# Substitutions in a nanobody directed at a Bacillota PadR-family regulator

The nanobody covered a surface where two helices and a short loop came together, offering aliphatic side chains and exposed backbone with charged residues alongside. The target was a PadR N-terminal domain-containing transcription regulator from Bacillota, possibly a single domain of the full protein.

Target sequence: MPREQFQNLTEPMYYILISLIEERCGVDIMASVEEISKGRVKVGPGTLYALLGRFEKEGIIRETEVVGRKRSYIITNKGLEILKDEYNRLILLVEDGKSFLGGYNNGIGK

Starting nanobody: QVQLVESGGGLVQPGRSLRLSCAASGYLANFNGAAWYRQAPGKQRELVASIILDSFIKYADSVKGRFTISRDNGKNTVYLQMNSLKPEDTAVYYCNVYIGKYWGQGTQVTVSS

Computed backbone of the complex, before any changes:
Amino acid sequence: MPREQFQNLTEPMYYILISLIEERCGVDIMASVEEISKGRVKVGPGTLYALLGRFEKEGIIRETEVVGRKRSYIITNKGLEILKDEYNRLILLVEDGKSFLGGYNNGIGK
Amino acid sequence: QVQLVESGGGLVQPGRSLRLSCAASGYLANFNGAAWYRQAPGKQRELVASIILDSFIKYADSVKGRFTISRDNGKNTVYLQMNSLKPEDTAVYYCNVYIGKYWGQGTQVTVSS
Repeated sequence: MPREQFQNLTEPMYYILISLIEERCGVDIMASVEEISKGRVKVGPGTLYALLGRFEKEGIIRETEVVGRKRSYIITNKGLEILKDEYNRLILLVEDGKSFLGGYNNGIGK
Repeated sequence: QVQLVESGGGLVQPGRSLRLSCAASGYLANFNGAAWYRQAPGKQRELVASIILDSFIKYADSVKGRFTISRDNGKNTVYLQMNSLKPEDTAVYYCNVYIGKYWGQGTQVTVSS
């Protein structure tokens, strides 16, 4: 397929998709992203809902049952494949960098 | 106050099999992600196997080909079939659902001649 658009996940996208392995509403997604990233990544409501809309349009997530007027979401099998591919890409980046940077102190953010 | 019930552990001879079960009740049911971890005395807890939905399954290298993780269609129970058990498989096995969030009490598996 010569016209495939290949997009890497941004850091917020990565953590949003991880948080949606289980069903969550928007407030819980923001909390989960901050918790999973240990405070390094914080996503505001505007950015979150723009990304959720895009992910839903692309079939990466789906809306689930509405509970108490809150919309909840969950990752699809397509989304899980994208997430797994990104995880593997990051592993390759770390492996490629090892011999040049000499350290194993990866992921020391804040 | 864990809502997970593990069962199926015990003492067995090397080469034998055990099947662990982990049943979730109440609002812990319908999980999508589940895993089995184990911890031997004096060692850190390590991932043994994980499953997300029905399609993303991972195993530790030390158990590949011998252990099988599975779940029932109701998403209430996750299983670990452990074949060809070795003494180094001796550990407390912990069920985890909602990836990293809810843990069972653990069930002892001892493989000894």

All structures and binding outcomes were computational predictions, untested by experiment. Residues were numbered sequentially along each chain, without an antibody numbering scheme. Each candidate was built on and compared with the incumbent, the best design up to that point.

## F31N, N32D, I52Y and F56W

In the binder's CDR1, Phe31 grazed target Glu22, while Asn32 hydrogen-bonded to the backbone of target Ile21 and, through its own backbone, to Glu22. In CDR2, Ile52 lay against target Ile21 and Leu80, and Phe56 against Leu80, Glu81 and Lys84. The net predicted effect of the substitutions was to reduce binding. No reliable pose emerged. Asp32 may have been unfavorable because it lacked the side-chain amide donor and brought negative charge near Glu22.

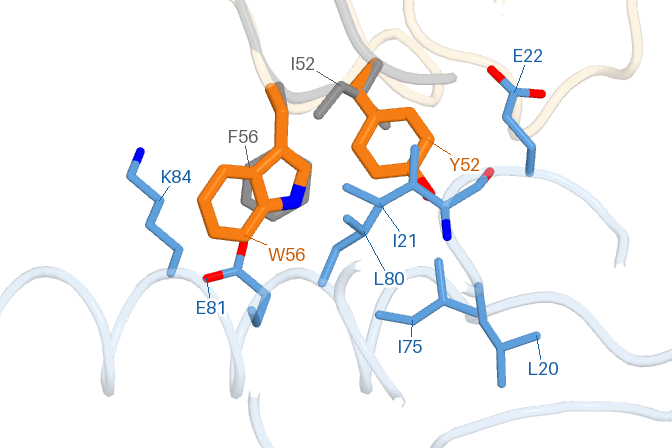
I52Y and F56W on the earlier pose near target Ile21, Leu80 and Lys84, with old side chains gray, new ones orange and target residues blue. These views use one predicted model apiece and draw its polar contacts as dashes; a bond that most other predictions lack is treated as absent in the text.

## F31L and G33V

Binder Phe31 brushed target Glu22, to which Gly33 made a backbone hydrogen bond. Against the target, this candidate was predicted to perform worse than the incumbent. Its placement was uncertain. Valine branches close to the backbone and might have distorted the bonding geometry, although F31L could also have contributed.

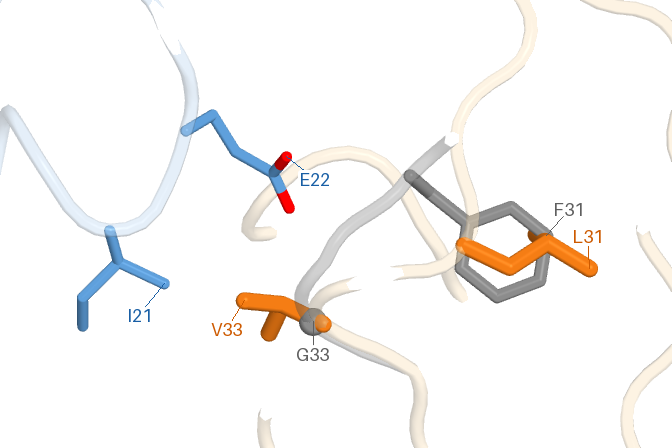
G33V and F31L on the earlier pose, beside target Ile21 and Glu22.

## F31Y, S55L, F56Y and I99F

Binder Ser55 hydrogen-bonded to target Asn77, and Phe56 rested on Leu80, Glu81 and Lys84. Phe31 and the CDR3 residue Ile99 only skimmed target Glu22. If these substitutions went ahead, the incumbent was expected to remain the better binder. The candidate could not be positioned reliably. Leucine could not reproduce the serine's hydrogen bond, but the cause remained unresolved.

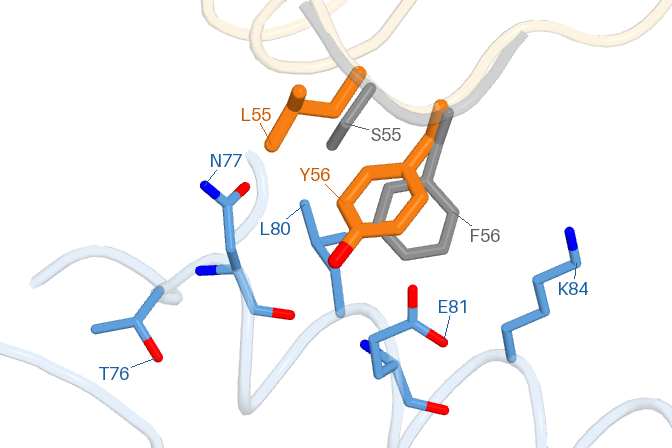
F56Y and S55L on the earlier pose, near target Asn77, Leu80 and Lys84.

## F31K, N32F, F56W and I99K

Binder Phe31 and Ile99 lightly touched target Glu22, Asn32 bonded to Ile21 and Glu22, and Phe56 covered Leu80, Glu81 and Lys84. Against the incumbent, the candidate lost on predicted affinity. No dependable complex was obtained. Adding lysines near an acidic residue did not suffice, perhaps because Phe32 could not hydrogen-bond through its side chain.

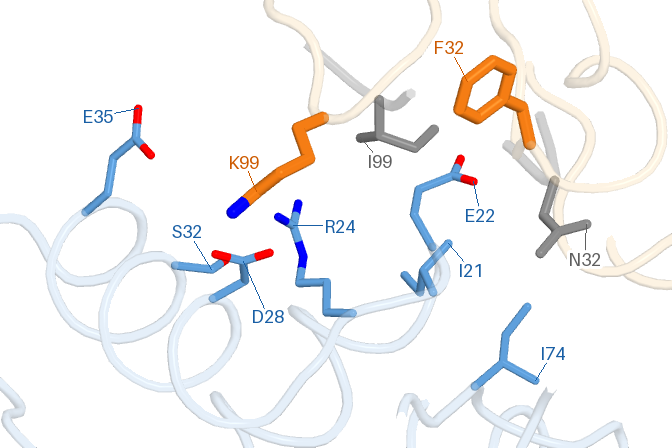
N32F and I99K on the earlier pose, near target Ile21, Glu22 and Arg24.

## L53M and F56W

Binder Leu53 and Phe56 both lay against target Leu80, with Phe56 also meeting Glu81 and Lys84. What the pair did was boost predicted binding by a large margin, and the candidate became the incumbent.

Met53 contacted target Asn77 and Leu80, while Trp56 spread along the helix over Leu80, Leu83, Lys84 and Tyr87. Binder Asn32 now also packed against Ile21, and Lys58 hydrogen-bonded to Tyr87, although Ser55 lost its bond to Asn77. The broad indole and flexible methionine plausibly covered this nonpolar face more fully. Their contributions were not separated, and the earlier losses with F56W suggested that its effect depended on the accompanying substitutions.

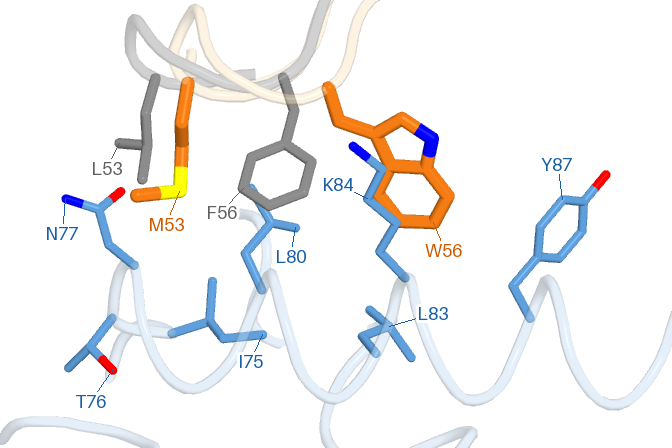
F56W and L53M with target Asn77, Leu80, Leu83, Lys84 and Tyr87.

## I52T, S55T, Y98G and I99F

Binder Ile52 bridged target Ile21 and Leu80, Ser55 grazed Asn77, Leu80 and Lys84, and Tyr98 leaned on Glu22. Ile99 had no persistent contact. In the model, this candidate performed far worse than the incumbent. Its binding mode was unresolved. A smaller, more polar threonine at position 52 may have fitted poorly between the target's aliphatic side chains.

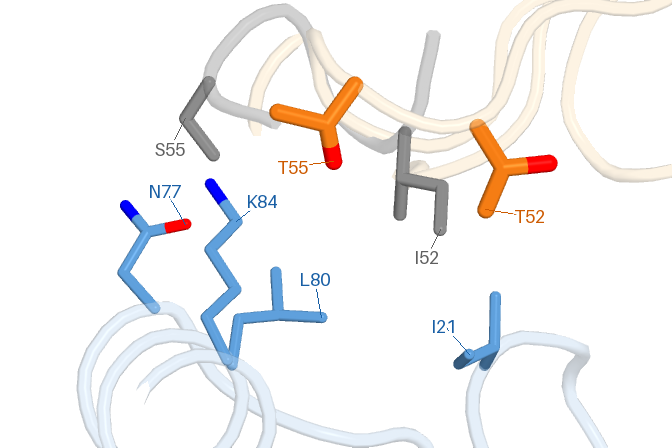
I52T and S55T with target Ile21, Asn77, Leu80 and Lys84.

## N30T, K58N and I99L

Binder Asn30 brushed target Glu22, Lys58 hydrogen-bonded to Tyr87, and Ile99 made no lasting contact. With these substitutions in place, the incumbent was predicted to be outperformed, and all were carried forward.

Thr30 and Asn58 did not steadily engage the target, but Leu99 settled against Ile21. Leucine branches farther from the backbone than isoleucine, which may have helped it reach this hydrophobic side chain. The bond to Tyr87 appeared dispensable in this combination.

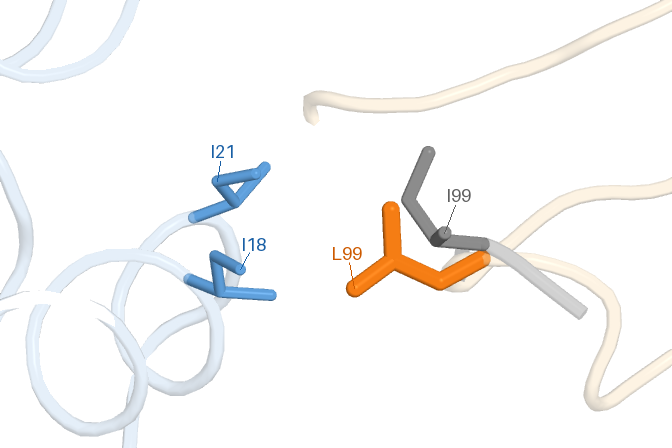
I99L with target Ile18 and Ile21.

## L28G, G33Q, S55T and Y98G

Binder Leu28 had no regular target contact, Gly33 bonded through its backbone to target Glu22, Ser55 skimmed Leu80 and Lys84, and Tyr98 rested on Glu22. The candidate won on predicted affinity and replaced the incumbent.

Gly28 remained unengaged, Gln33 preserved the backbone bond, Thr55 stayed peripheral, and Gly98 only grazed target Glu22 and Arg24. Binder Phe31 now packed against Glu22, and Leu99 extended its coverage to Ser19 and Glu22. Removing the tyrosine may have let these residues approach more closely. The presence of S55T and Y98G here also cast suspicion on I52T or I99F in the earlier loss.

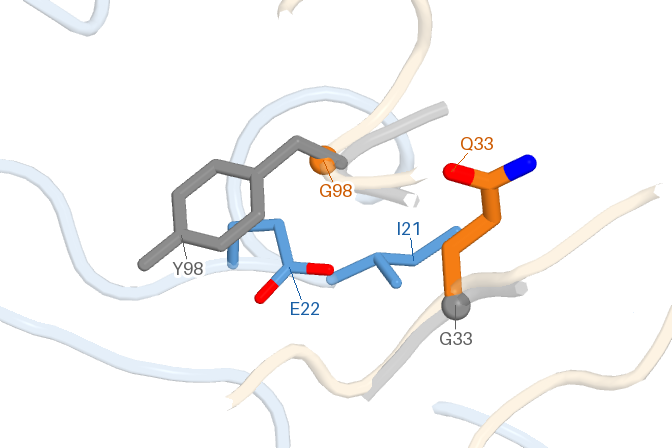
G33Q and Y98G with target Ile21 and Glu22.

## N32A, M53V and L99A

Binder Asn32 hydrogen-bonded to target Ile21 and Glu22 and packed against Ile21. Met53 met Leu80, and Leu99 covered Ser19, Ile21 and Glu22. The combined effect was a steep reduction in predicted binding. No credible pose was found. Each substitution shortened an interface side chain, probably sacrificing nonpolar contact along with the asparagine's side-chain bond.

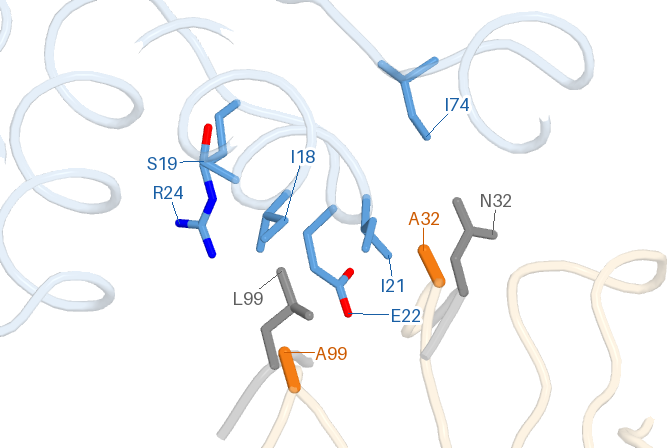
L99A and N32A with target Ser19, Ile21 and Glu22.

## A29G, Q33S, M53L and T55S

Binder Ala29 had no stable contact, Gln33 made the backbone bond to target Glu22, Met53 lay on Leu80, and Thr55 brushed Leu80 and Lys84. Against the target, the candidate was computed to perform far worse than the incumbent.

Ser33 added a side-chain hydrogen bond to Glu22, Leu53 contacted Asn77 and Leu80, and Gly29 and Ser55 changed little. However, binder Phe31 no longer packed against Glu22, nor Leu99 against Ser19. The extra bond apparently did not compensate for looser packing.

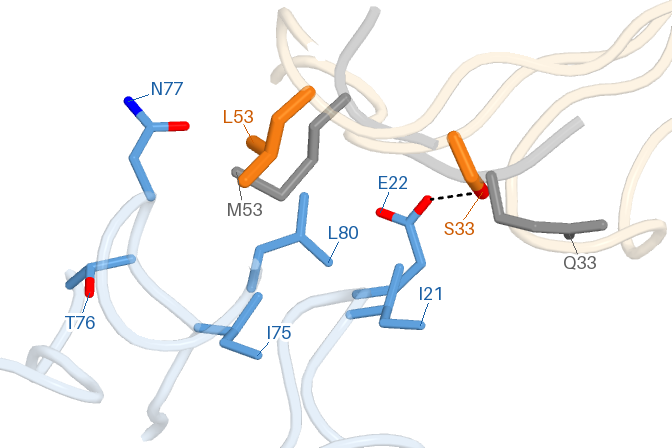
M53L and Q33S with target Glu22, Asn77 and Leu80.

## N32L, M53Y, G98I and L99V

Binder Asn32 bonded to target Ile21 and Glu22, Met53 contacted Leu80, Gly98 skimmed Glu22 and Arg24, and Leu99 spanned Ser19, Ile21 and Glu22. If these changes were made, the incumbent was expected to be by far the better binder. The candidate had no well-defined orientation. Leucine resembled asparagine in size but lacked its amide, and Val99 may have had too little reach.

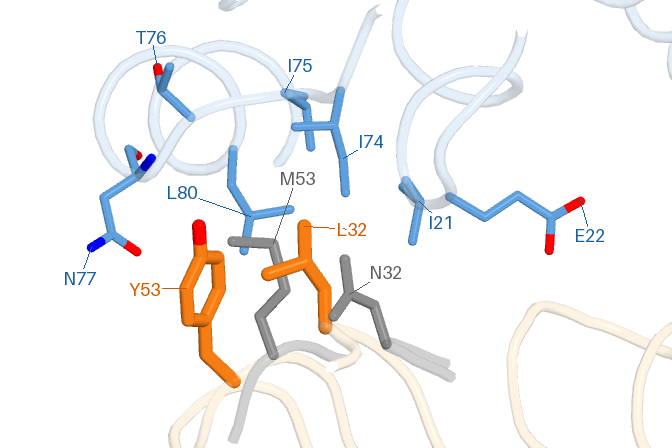
M53Y and N32L with target Ile21, Glu22, Asn77 and Leu80.

## F31Y, T55R, W56E and L99R

Binder Phe31 rested on target Glu22, and Leu99 on Ser19, Ile21 and Glu22. Thr55 grazed the helix where Trp56 covered Leu80, Leu83, Lys84 and Tyr87. The candidate lost heavily to the incumbent on predicted affinity. No trustworthy pose resulted. Despite nearby opposite charges, Glu56 and Arg99 were probably poor replacements for side chains covering hydrophobic surface.

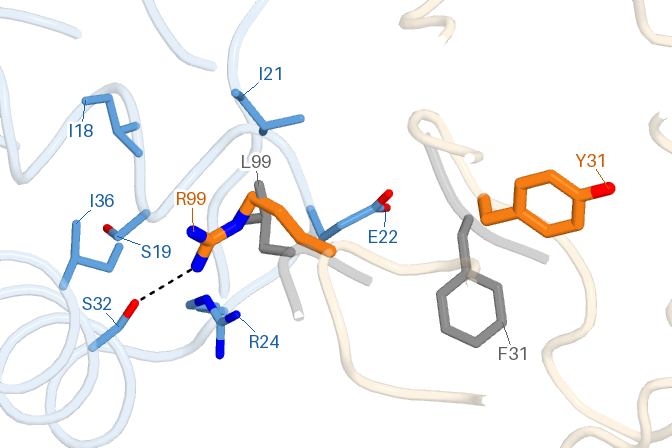
L99R and F31Y with target Ser19, Ile21, Glu22 and Arg24.

## A29S, Q33S, M53L and T55S

Binder Ala29 was unengaged, Gln33 bonded to target Glu22, Met53 met Leu80, and Thr55 lightly touched Leu80 and Lys84. These substitutions reduced predicted binding.

Ser33 again added a bond to Glu22 and Leu53 contacted Asn77 and Leu80, but binder Asn32 lost its packing against Ile21, as did Leu99 against Ser19. The loss was milder than in the otherwise identical A29G candidate, where Phe31 had also loosened. Neither Ser29 nor Gly29 steadily touched the target, so glycine may have acted by making CDR1 more flexible.

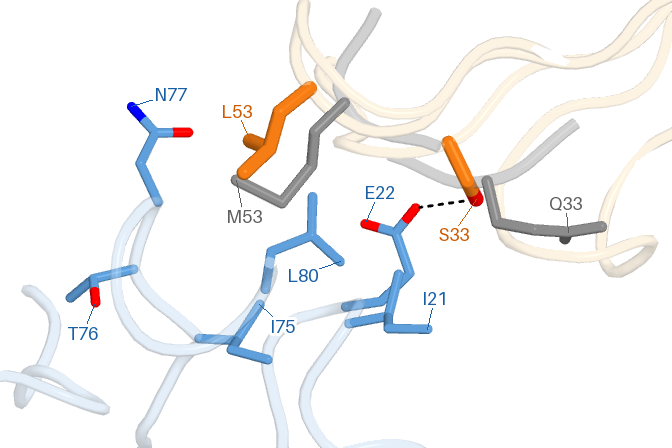
M53L and Q33S with target Ile21, Glu22, Asn77 and Leu80.

## F31H, Q33D, W56D and L99V

Binder Phe31 and Gln33 engaged target Glu22, Trp56 lay along Leu80, Leu83, Lys84 and Tyr87, and Leu99 covered Ser19, Ile21 and Glu22. The candidate's modelled performance fell far below the incumbent's. Its position could not be established. Asp33 may have repelled Glu22, while Asp56 and Val99 offered less nonpolar surface.

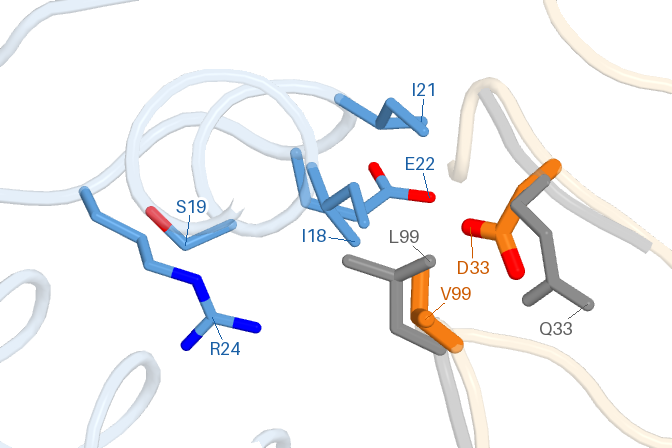
L99V and Q33D on the earlier pose, near target Ser19, Ile21 and Glu22.

## M53I, T55S, W56F and G98Y

Binder Met53 and Trp56 shared target Leu80, with Trp56 continuing over Leu83, Lys84 and Tyr87. Thr55 brushed Leu80 and Lys84, and Gly98 brushed Glu22 and Arg24. With these substitutions made, the incumbent was predicted to remain much the stronger binder.

Ile53 only skimmed Leu80, Ser55 disengaged, and Phe56 retained Leu80 and Lys84 without reaching Leu83 or Tyr87. Tyr98 returned to Glu22 while binder Phe31 lost its packing there, suggesting that the rings competed. Reduced coverage of both the helix and the loop could have explained the result.

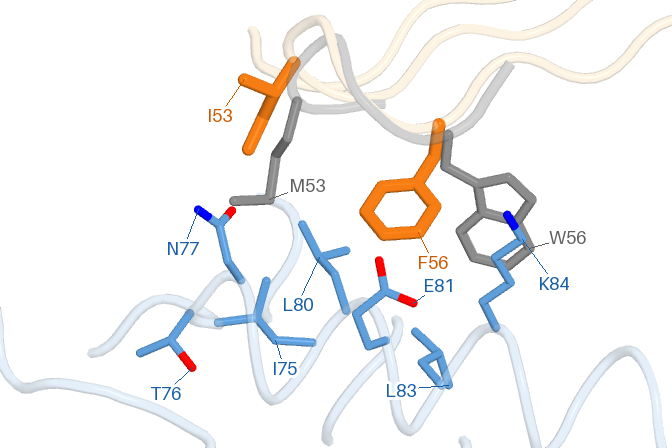
W56F and M53I with target Leu80, Leu83 and Lys84.

## F31D, I52V, W56N and G98E

Binder Phe31 lay against target Glu22, and Gly98 grazed Glu22 and Arg24. Ile52 linked Ile21 with Leu80, while Trp56 covered the helix from Leu80 to Tyr87. On predicted affinity, the candidate lost by a wide margin. No convincing arrangement emerged. Added acids near Glu22 and smaller side chains over Leu80 were both plausible causes.

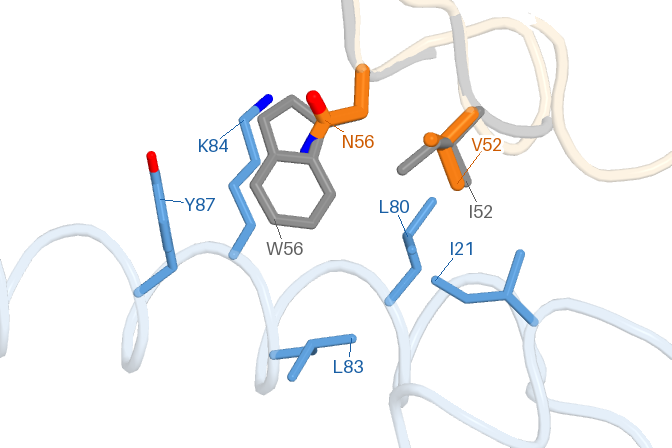
W56N and I52V on the earlier pose, near target Ile21, Leu80, Leu83 and Tyr87.

## F31Y, T55I, G98L and L99M

Binder Phe31 contacted target Glu22, and Leu99 contacted Ser19, Ile21 and Glu22. Thr55 skimmed Leu80 and Lys84, and Gly98 skimmed Glu22 and Arg24. Together, the substitutions lowered predicted binding.

Ile55 gained packing against target Asn77 and Leu80, and Leu98 against Glu22, but Tyr31 merely brushed Glu22 and Met99 retained only Ile21. As with tyrosine, a bulky residue at position 98 may have crowded its neighbors away from the target loop.

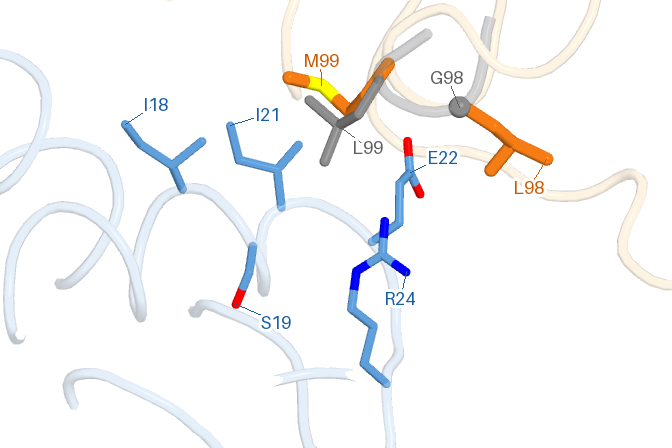
L99M and G98L with target Ser19, Ile21 and Glu22.

## The selected design and the target's preferences

The best design carried L28G, N30T, G33Q, L53M, S55T, F56W, K58N, Y98G and I99L. It was predicted to bind far better than the starting nanobody, although confidence in its interface was only moderate.

Final nanobody: QVQLVESGGGLVQPGRSLRLSCAASGYGATFNQAAWYRQAPGKQRELVASIIMDTWINYADSVKGRFTISRDNGKNTVYLQMNSLKPEDTAVYYCNVGLGKYWGQGTQVTVSS

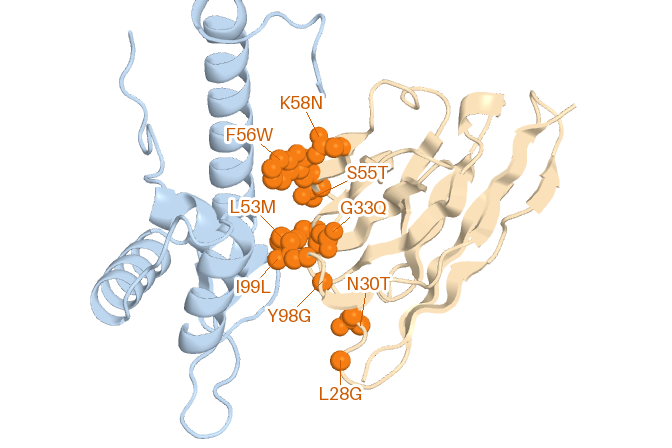
The whole final complex, with the target pale blue, the binder pale orange and side chains differing from the start shown as orange spheres.

Substitutions were always tested in groups, so preferences at individual positions were inferences. On the target helix bearing Leu80, Leu83, Lys84 and Tyr87, the predictions favored broad nonpolar coverage: a large aromatic tryptophan at binder position 56, a flexible methionine at 53, and isoleucine at 52 bridging to target Ile21. Around target Ser19, Ile21 and Glu22, they favored the amide of binder Asn32, backbone hydrogen bonds from positions 32 and 33, and packing by Phe31 and Leu99, with a small residue at 98 leaving room.

The predictions disfavored combinations that shortened these contact side chains, removed the Asn32 amide, put charge at 56 or 99, placed acids near target Glu22, or gained a hydrogen bond at the expense of packing.